The target is a CRP-like cAMP-binding protein from Xanthobacter: MSIDRDIALLRGVATFDLLSDGAVRLLAQSAEEMRLAEGDVLFRANETSDGAYVVVSGRLRMLDERIPGAPRLLKQVTAGALIGETALIIPTPRPATAVAGEETVVIRLPREAFTKVLERYPEVTAKFRRAIARRLEGTLRALDGVRVKLEEHRQRRRR

The starting design is a 63-residue minibinder: MSKKDKKKEDKLIKKLEKLLKDARKDYKKLTKLTGIPIISDEDTNKALEKYEKVVEEYKKLIK

Predicted structure:
Amino acid sequence: MSIDRDIALLRGVATFDLLSDGAVRLLAQSAEEMRLAEGDVLFRANETSDGAYVVVSGRLRMLDERIPGAPRLLKQVTAGALIGETALIIPTPRPATAVAGEETVVIRLPREAFTKVLERYPEVTAKFRRAIARRLEGTLRALDGVRVKLEEHRQRRRR
Amino acid sequence: MSKKDKKKEDKLIKKLEKLLKDARKDYKKLTKLTGIPIISDEDTNKALEKYEKVVEEYKKLIK
Repeated sequence: MSIDRDIALLRGVATFDLLSDGAVRLLAQSAEEMRLAEGDVLFRANETSDGAYVVVSGRLRMLDERIPGAPRLLKQVTAGALIGETALIIPTPRPATAVAGEETVVIRLPREAFTKVLERYPEVTAKFRRAIARRLEGTLRALDGVRVKLEEHRQRRRR
Repeated sequence: MSKKDKKKEDKLIKKLEKLLKDARKDYKKLTKLTGIPIISDEDTNKALEKYEKVVEEYKKLIK
């Protein structure tokens, strides 16, 4: 498949807005195309992740399979969607099962490929660090806000 | 505890759990990206542990 198509696809993914043109090209060079028939399983919940995926065409169904035999549809993702952003940086269990809802093409981005991008482009690494740190700071403020509300509620209900 | 009070607490605890999950993911990403845990004294990891204890205490009291 053309590297130009993969570059254009990656440029459309918001996560990769922080990548320079060279960084995107390096990532695209490591992309692996995969074709899925309807019903094919891309990965299962709780599998250890080793990379992310971007949908080229088609549709993936993200399923909650905590209850065997009774899967629940969480969401569907289509062309341009990035699945497993966290998997690019750290190995984590997949939070859901991904199944093709029709004939689907994805590209696989190995975590090792993203690591090479970060090593080669330290300014990109700095941008990701800053963006994630700001998001974490906001989450911590939200946590403290909820904690305060819970404590106030419990004090008013104290016997 | 009234049904309304229990339902409100449960909603707040579930919100804490979701925010903690999100925070732990970002904390792990930052640790990986720096090559060194970003744990200054008194800092993010200890704060997350504190909130996790609040959730665990709530779960014990409800059972």

The site runs along a target helix, where nonpolar Ile132, Leu136, Leu140, Leu143, Val146 and Leu150 lie among charged residues such as Arg129, Arg135 and Arg154. Thr86, Ile89 and Ile90 form an adjoining patch. The binder's first helix makes most of the contacts, and a loop joins it to a second helix. Below, residues numbered up to 63 are the binder's, and all higher numbers are the target's.

Every structure and binding outcome here is computed, and none has been measured. Each candidate is built on the best design so far, called the parent.

## Candidate 1: positions 15 and 29

With leucine in place of Lys15 and valine in place of Lys29, the design is about as likely to bind, by the model, so the parent stays. Either side chain at 15 lies against Val146. Valine at 29 removes a positive charge near Arg135 but gives up a hydrogen bond to Thr86, and those effects may cancel.

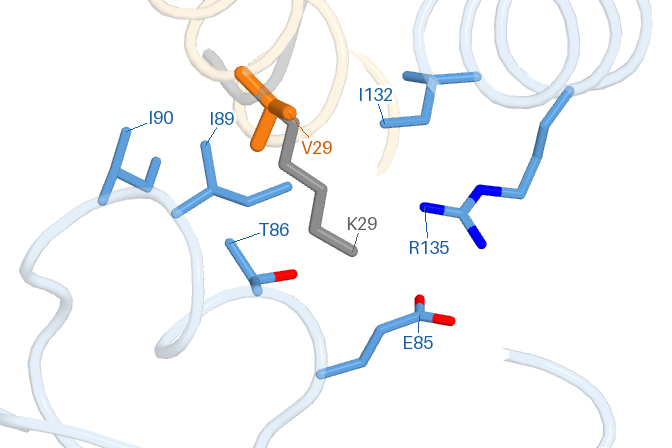
Valine in place of Lys29 near Thr86, Ile89 and Arg135, with the old side chain gray, the new one orange and target residues blue. Each close-up shows one of several predicted models, with close polar atoms joined by dashes; the description keeps to bonds found in a majority of the models.

## Candidate 2: positions 5, 9 and 30

Tyrosine in place of Asp5, leucine in place of Glu9 and valine in place of Leu30 make predicted binding far less likely. In the parent, Asp5 meets His153 and Arg157, Glu9 forms a salt bridge with Arg154, and Leu30 rests on Arg129, Ile132 and Ala133. Removing two acids beside arginines is a plausible cost, but the model cannot place this candidate reliably, so the cause remains open.

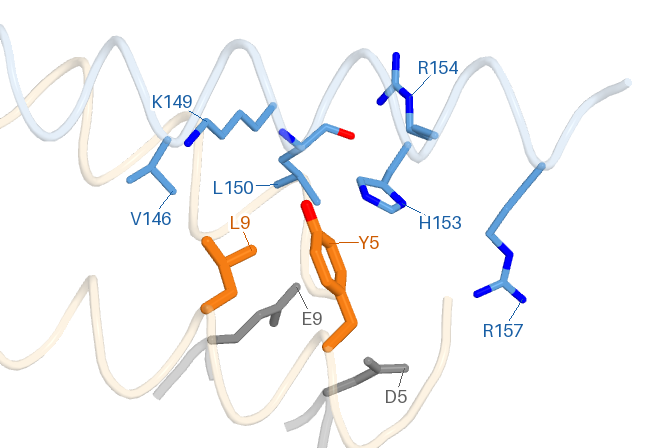
Leucine in place of Glu9 and tyrosine in place of Asp5, with His153, Arg154 and Arg157.

## Candidate 3: positions 29 and 32

Leucine in place of Lys29 and arginine in place of Lys32 give a new parent, more likely to bind by the model. Leu29 suits the nonpolar Ile89, Ile90 and Ile132 and brings no charge near Arg135. Unlike valine, it also still reaches Thr86. Arg32 keeps lysine's contacts with Ile89 and Ile90. The binder shifts, bringing Lys25 onto Thr86 and Ile36 onto Leu118 and Glu119. Neither replacement can be credited alone.

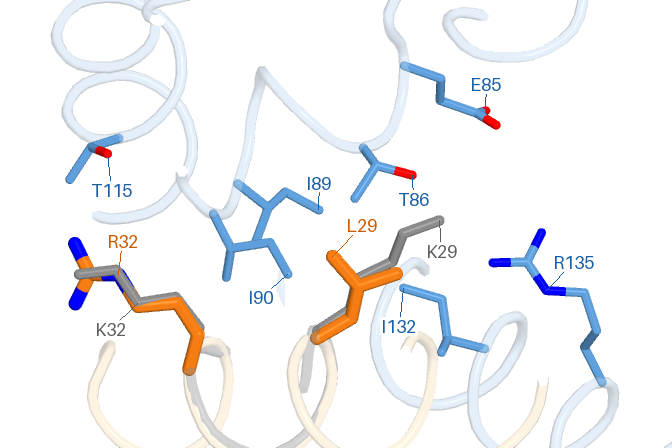
Leucine in place of Lys29 and arginine in place of Lys32, with Thr86, Ile89, Ile90 and Ile132.

## Candidate 4: positions 16 and 58

Alanine in place of Leu16 and valine in place of Tyr58 leave the modelled chance of binding about level, and neither is kept. Ala16 only grazes Leu143 and Val146, and Val58, in the second helix, loses Asp144. New contacts may compensate: Val54 settles on Leu140 and Leu143, and Lys50 pairs with Glu137.

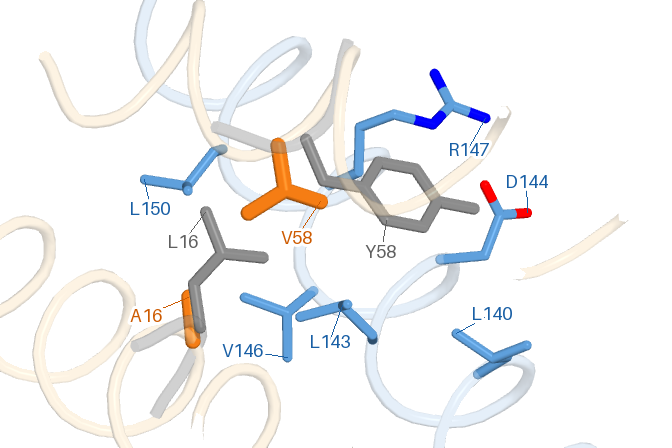
Valine in place of Tyr58 and alanine in place of Leu16, with Leu143, Asp144 and Val146.

## Candidate 5: positions 12 and 20

Given phenylalanine in place of Leu12 and glutamine in place of Leu20, the model finds binding less likely. The ring keeps Leu150 but trades Lys149 for His153, while polar Gln20 hardly reaches Leu143. The binder moves, taking Leu16 off Leu143 and Ile36 off Leu118 and Glu119. Lost nonpolar packing is a likely cause.

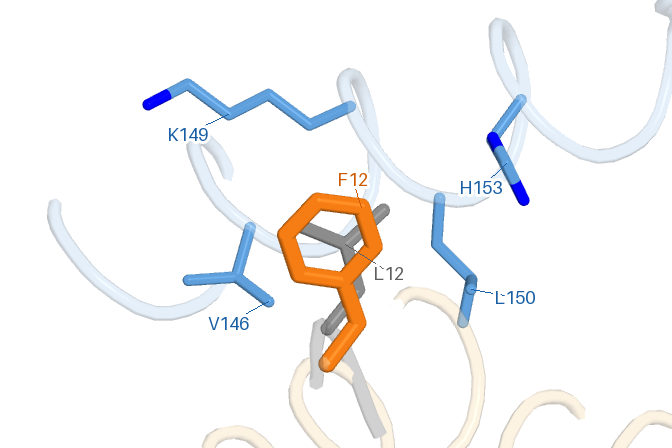
Phenylalanine in place of Leu12, with Lys149, Leu150 and His153.

## Candidate 6: positions 22 and 26

Glutamate in place of Asp22 and methionine in place of Asp26 make no clear difference to the predicted likelihood of binding, so the parent stands. The longer Glu22 reaches Thr139. Met26 retains Ile132 and Leu136 but cannot form the salt bridge to Arg135, so added packing may offset a lost charge pair.

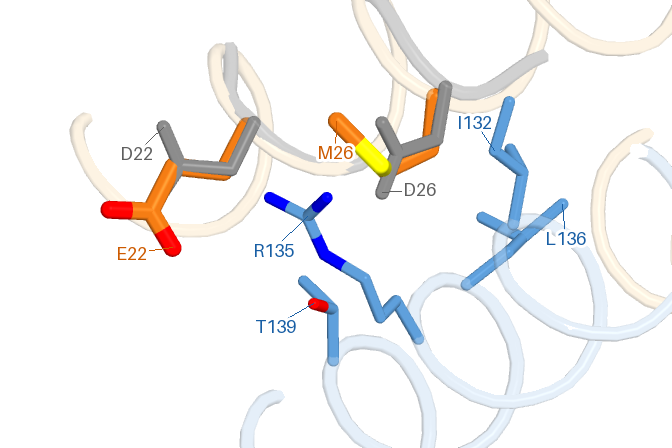
Methionine in place of Asp26 and glutamate in place of Asp22, with Arg135, Leu136 and Thr139.

## Candidate 7: positions 9, 37 and 50

Carrying aspartate in place of Glu9, serine in place of Pro37 and methionine in place of Lys50, this candidate is about as likely to bind, by the model, and is set aside. The shorter acid still pairs with Arg154 but loses Arg157. In the loop, Ser37 gains a hydrogen bond to Arg129, while Met50 adds contact with Glu137. Gains and losses seem to balance.

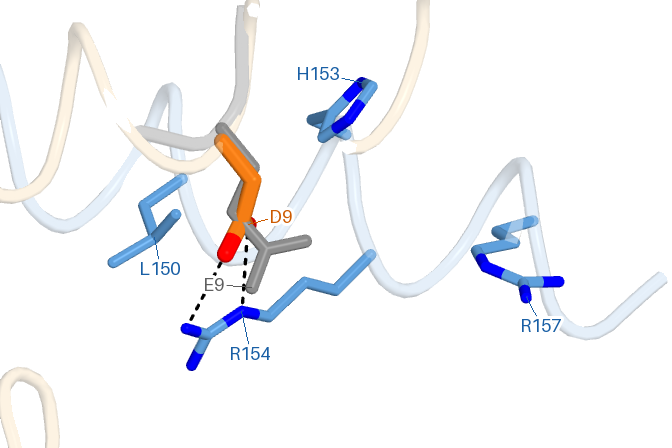
Aspartate in place of Glu9, with His153, Arg154 and Arg157.

## Candidate 8: positions 8, 16 and 37

Isoleucine in place of Lys8, alanine in place of Leu16 and serine in place of Pro37 make binding more likely in the model, and all carry forward. Ile8 stays on His153 without holding a positive charge near Arg156. Ala16 and Ser37 touch the target only lightly, and Lys50 again pairs with Glu137. Both appeared earlier in neutral candidates, which points toward Ile8 or the combination without isolating either.

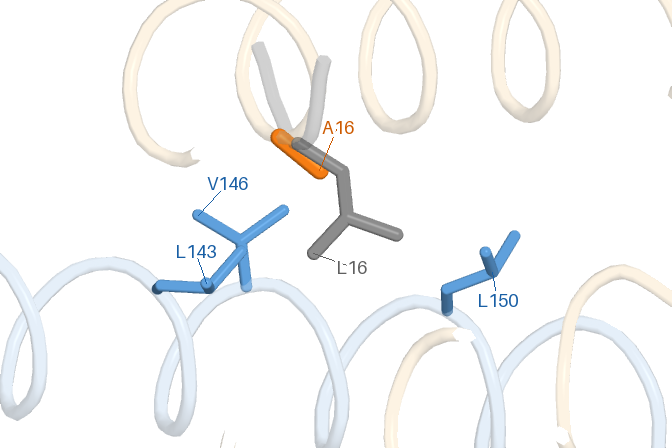
Alanine in place of Leu16, with Leu143, Val146 and Leu150.

## Candidate 9: positions 13 and 41

With alanine in place of Ile13 and asparagine in place of Asp41, predicted binding is less likely. Alanine falls short of Leu150, which isoleucine covered. Loop position 41 remains at the fringe of Arg129 and Arg130 but loses a charge that complements them. The salt bridge from Lys50 to Glu137 also disappears, and any of these losses could matter.

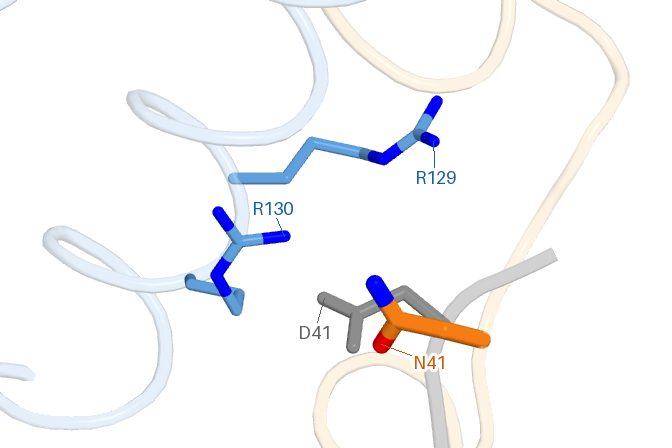
Asparagine in place of Asp41, with Arg129 and Arg130.

## Candidate 10: positions 5, 16 and 36

Asparagine in place of Asp5, isoleucine in place of Ala16 and tryptophan in place of Ile36 lower the modelled likelihood of binding. Asn5 keeps the backbone hydrogen bond with His153 but leaves Arg157. Ile16 regains Leu143 and Val146, and Trp36 exchanges Glu119 for Ile89 and Thr115. Meanwhile Val54 comes off Leu140 and Leu143, suggesting that added bulk unsettles the second helix.

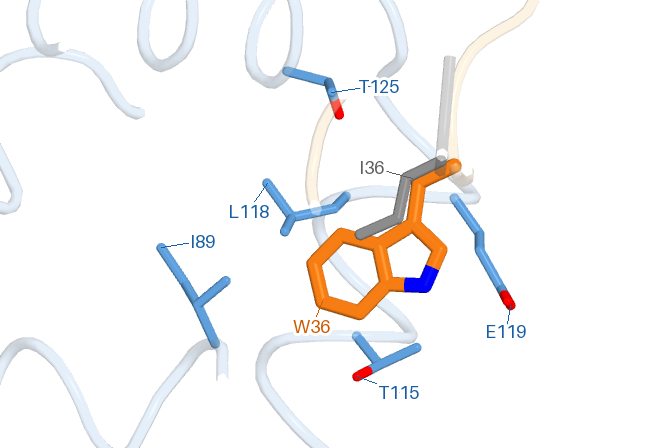
Tryptophan in place of Ile36, with Ile89, Thr115, Leu118 and Glu119.

## Candidate 11: positions 16, 25 and 33

Proline in place of Ala16, glutamate in place of Lys25 and lysine in place of Leu33 leave the design far less likely to bind, by the model. Glu25 loses Thr86, and Lys33 abandons leucine's seat among Ile89, Phe128 and Arg129. A positive charge probably suits that spot poorly, and proline may also strain the first helix.

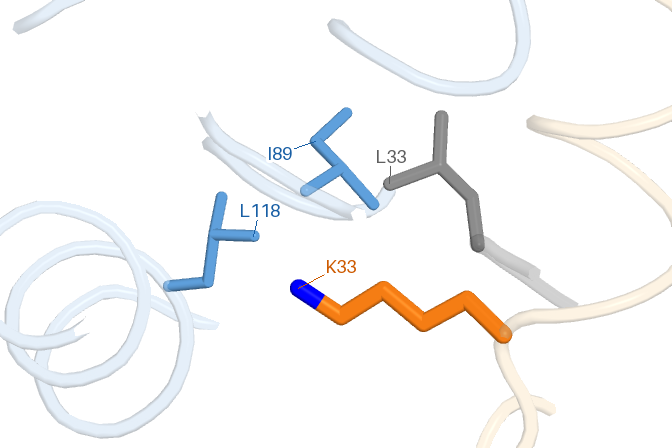
Lysine in place of Leu33, with Ile89 and Leu118 and the old binder overlaid on the new pose.

## Candidate 12: positions 16, 32 and 47

With valine in place of Ala16, leucine in place of Arg32 and arginine in place of Ala47, the model makes binding much less likely. Val16 rests on Leu143 and Val146, and Leu32 keeps Ile89 and Ile90. In the second helix, Arg47 swaps Leu136 for Glu137 and approaches Arg134, while Val54 loses Leu143 and Asp144. Repulsion and crowding are reasonable suspects.

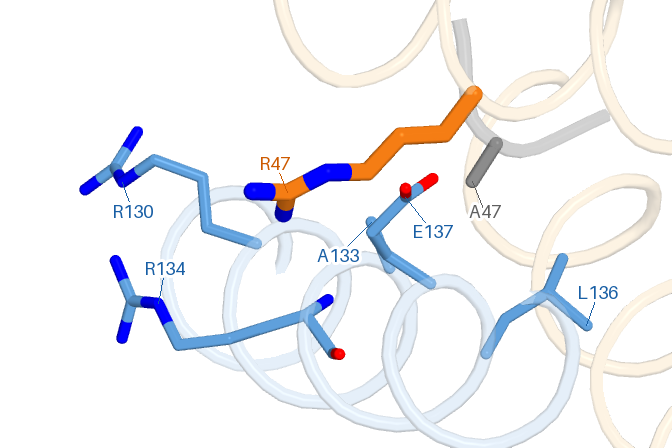
Arginine in place of Ala47, with Ala133, Arg134, Leu136 and Glu137.

## Candidate 13: positions 38 and 39

Threonine in place of Ile38 and aspartate in place of Ile39 raise the predicted likelihood of binding, and this becomes the parent. The contacts do not explain it: position 38 has no lasting target contact either way, and 39 loses a backbone hydrogen bond to Arg129. A more polar, acidic loop may simply suit the surroundings of that arginine.

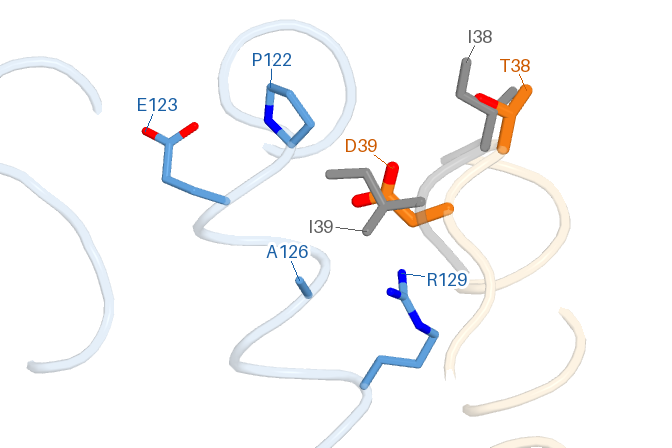
Aspartate in place of Ile39 and threonine in place of Ile38, with Pro122, Ala126 and Arg129.

## Candidate 14: positions 27 and 39

A design with methionine in place of Tyr27 and serine in place of Asp39 is less likely to bind, by the model. Before and after, position 27 only skims Leu136 and 39 only skims Arg129. The cost may come from the missing negative charge, or from Tyr51 losing contact with Leu136.

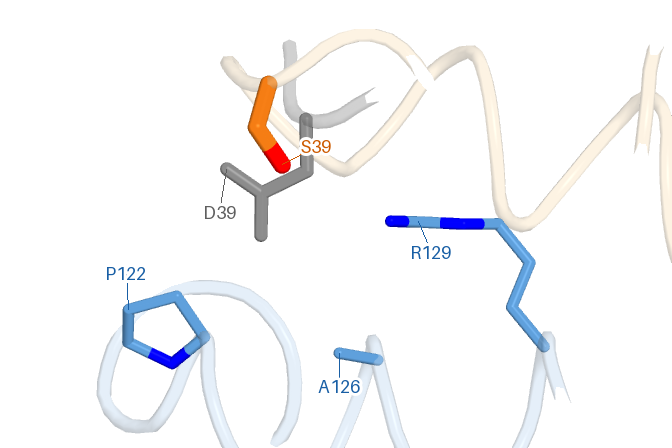
Serine in place of Asp39, with Pro122, Ala126 and Arg129.

## Candidate 15: positions 32 and 47

Asparagine in place of Arg32 and glutamine in place of Ala47 reduce the computed chance of binding. The shorter Asn32 holds Ile90 but misses Ile89, and Gln47 leaves Ala133. Farther away, Asp5 loses its hydrogen bond to His153 and Glu9 its salt bridge to Arg154, so the disturbance appears to spread along the interface.

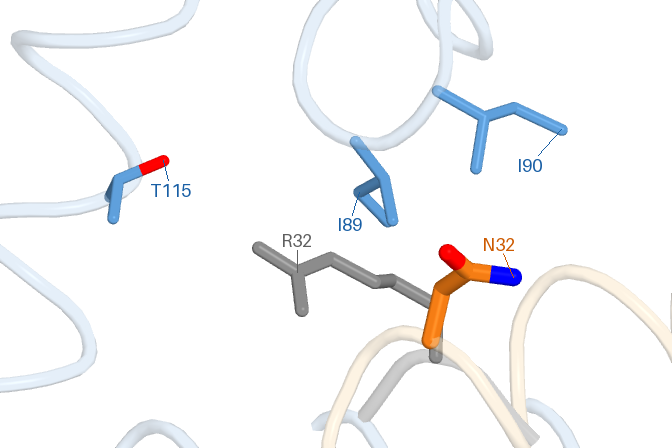
Asparagine in place of Arg32, with Ile89, Ile90 and Thr115.

## Candidate 16: positions 30 and 41

With isoleucine in place of Leu30 and tryptophan in place of Asp41, binding is predicted to be less likely. Ile30 keeps leucine's partners and adds Leu136. Trp41 lies against Arg129 but cannot make aspartate's salt bridge. That fits the result with asparagine at 41, though neither replacement is tested alone.

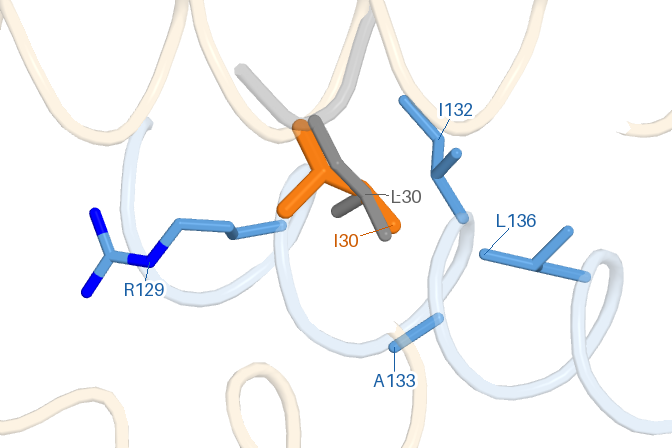
Isoleucine in place of Leu30, with Arg129, Ile132, Ala133 and Leu136.

## The resulting design and what the target wants

Candidate 13 is the best overall and, by the model, far more likely to bind than the starting design. It carries Ile8, Ala16, Leu29, Arg32, Ser37, Thr38 and Asp39, and its interface is predicted with confidence.

Its sequence is: MSKKDKKIEDKLIKKAEKLLKDARKDYKLLTRLTGISTDSDEDTNKALEKYEKVVEEYKKLIK

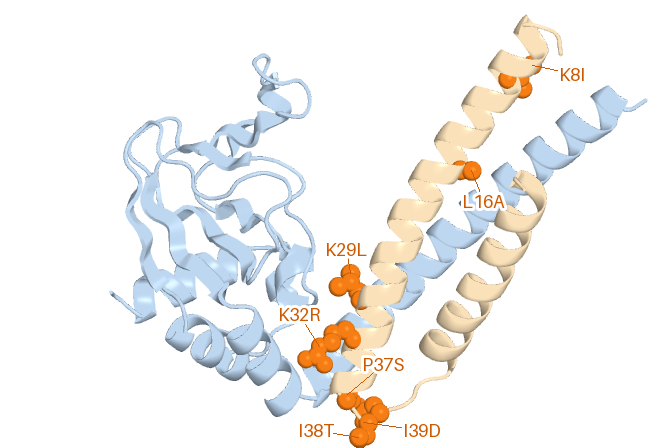
The whole final complex, with the target pale blue, the binder pale orange and side chains that differ from the start as orange spheres.

The predictions favor an aliphatic face on the binder's first helix. Leu12, Ile13, Leu19 and Leu20 cover the target from Thr139 to Leu150, while Leu29, Leu30 and Leu33 gather around Ile89 and Ile132, with Ile36 on Leu118. A long side chain at 32 spans Ile89 and Ile90. On the second helix, a small residue at 47 fits against Ala133, and Tyr51, Val54 and Tyr58 cover Leu136, Leu140 and Leu143.

Around that face, the predictions favor acids at 5, 9, 39 and 41 near the target's arginines, an uncharged residue at 8 and a polar loop. Alanine is enough at 16. Since the replacements all come in groups, these preferences are inferences. On that footing, avoid adding positive charge beside target arginines, making the core leucines polar, putting proline within the first helix, or adding bulk at 12, 36 and 47.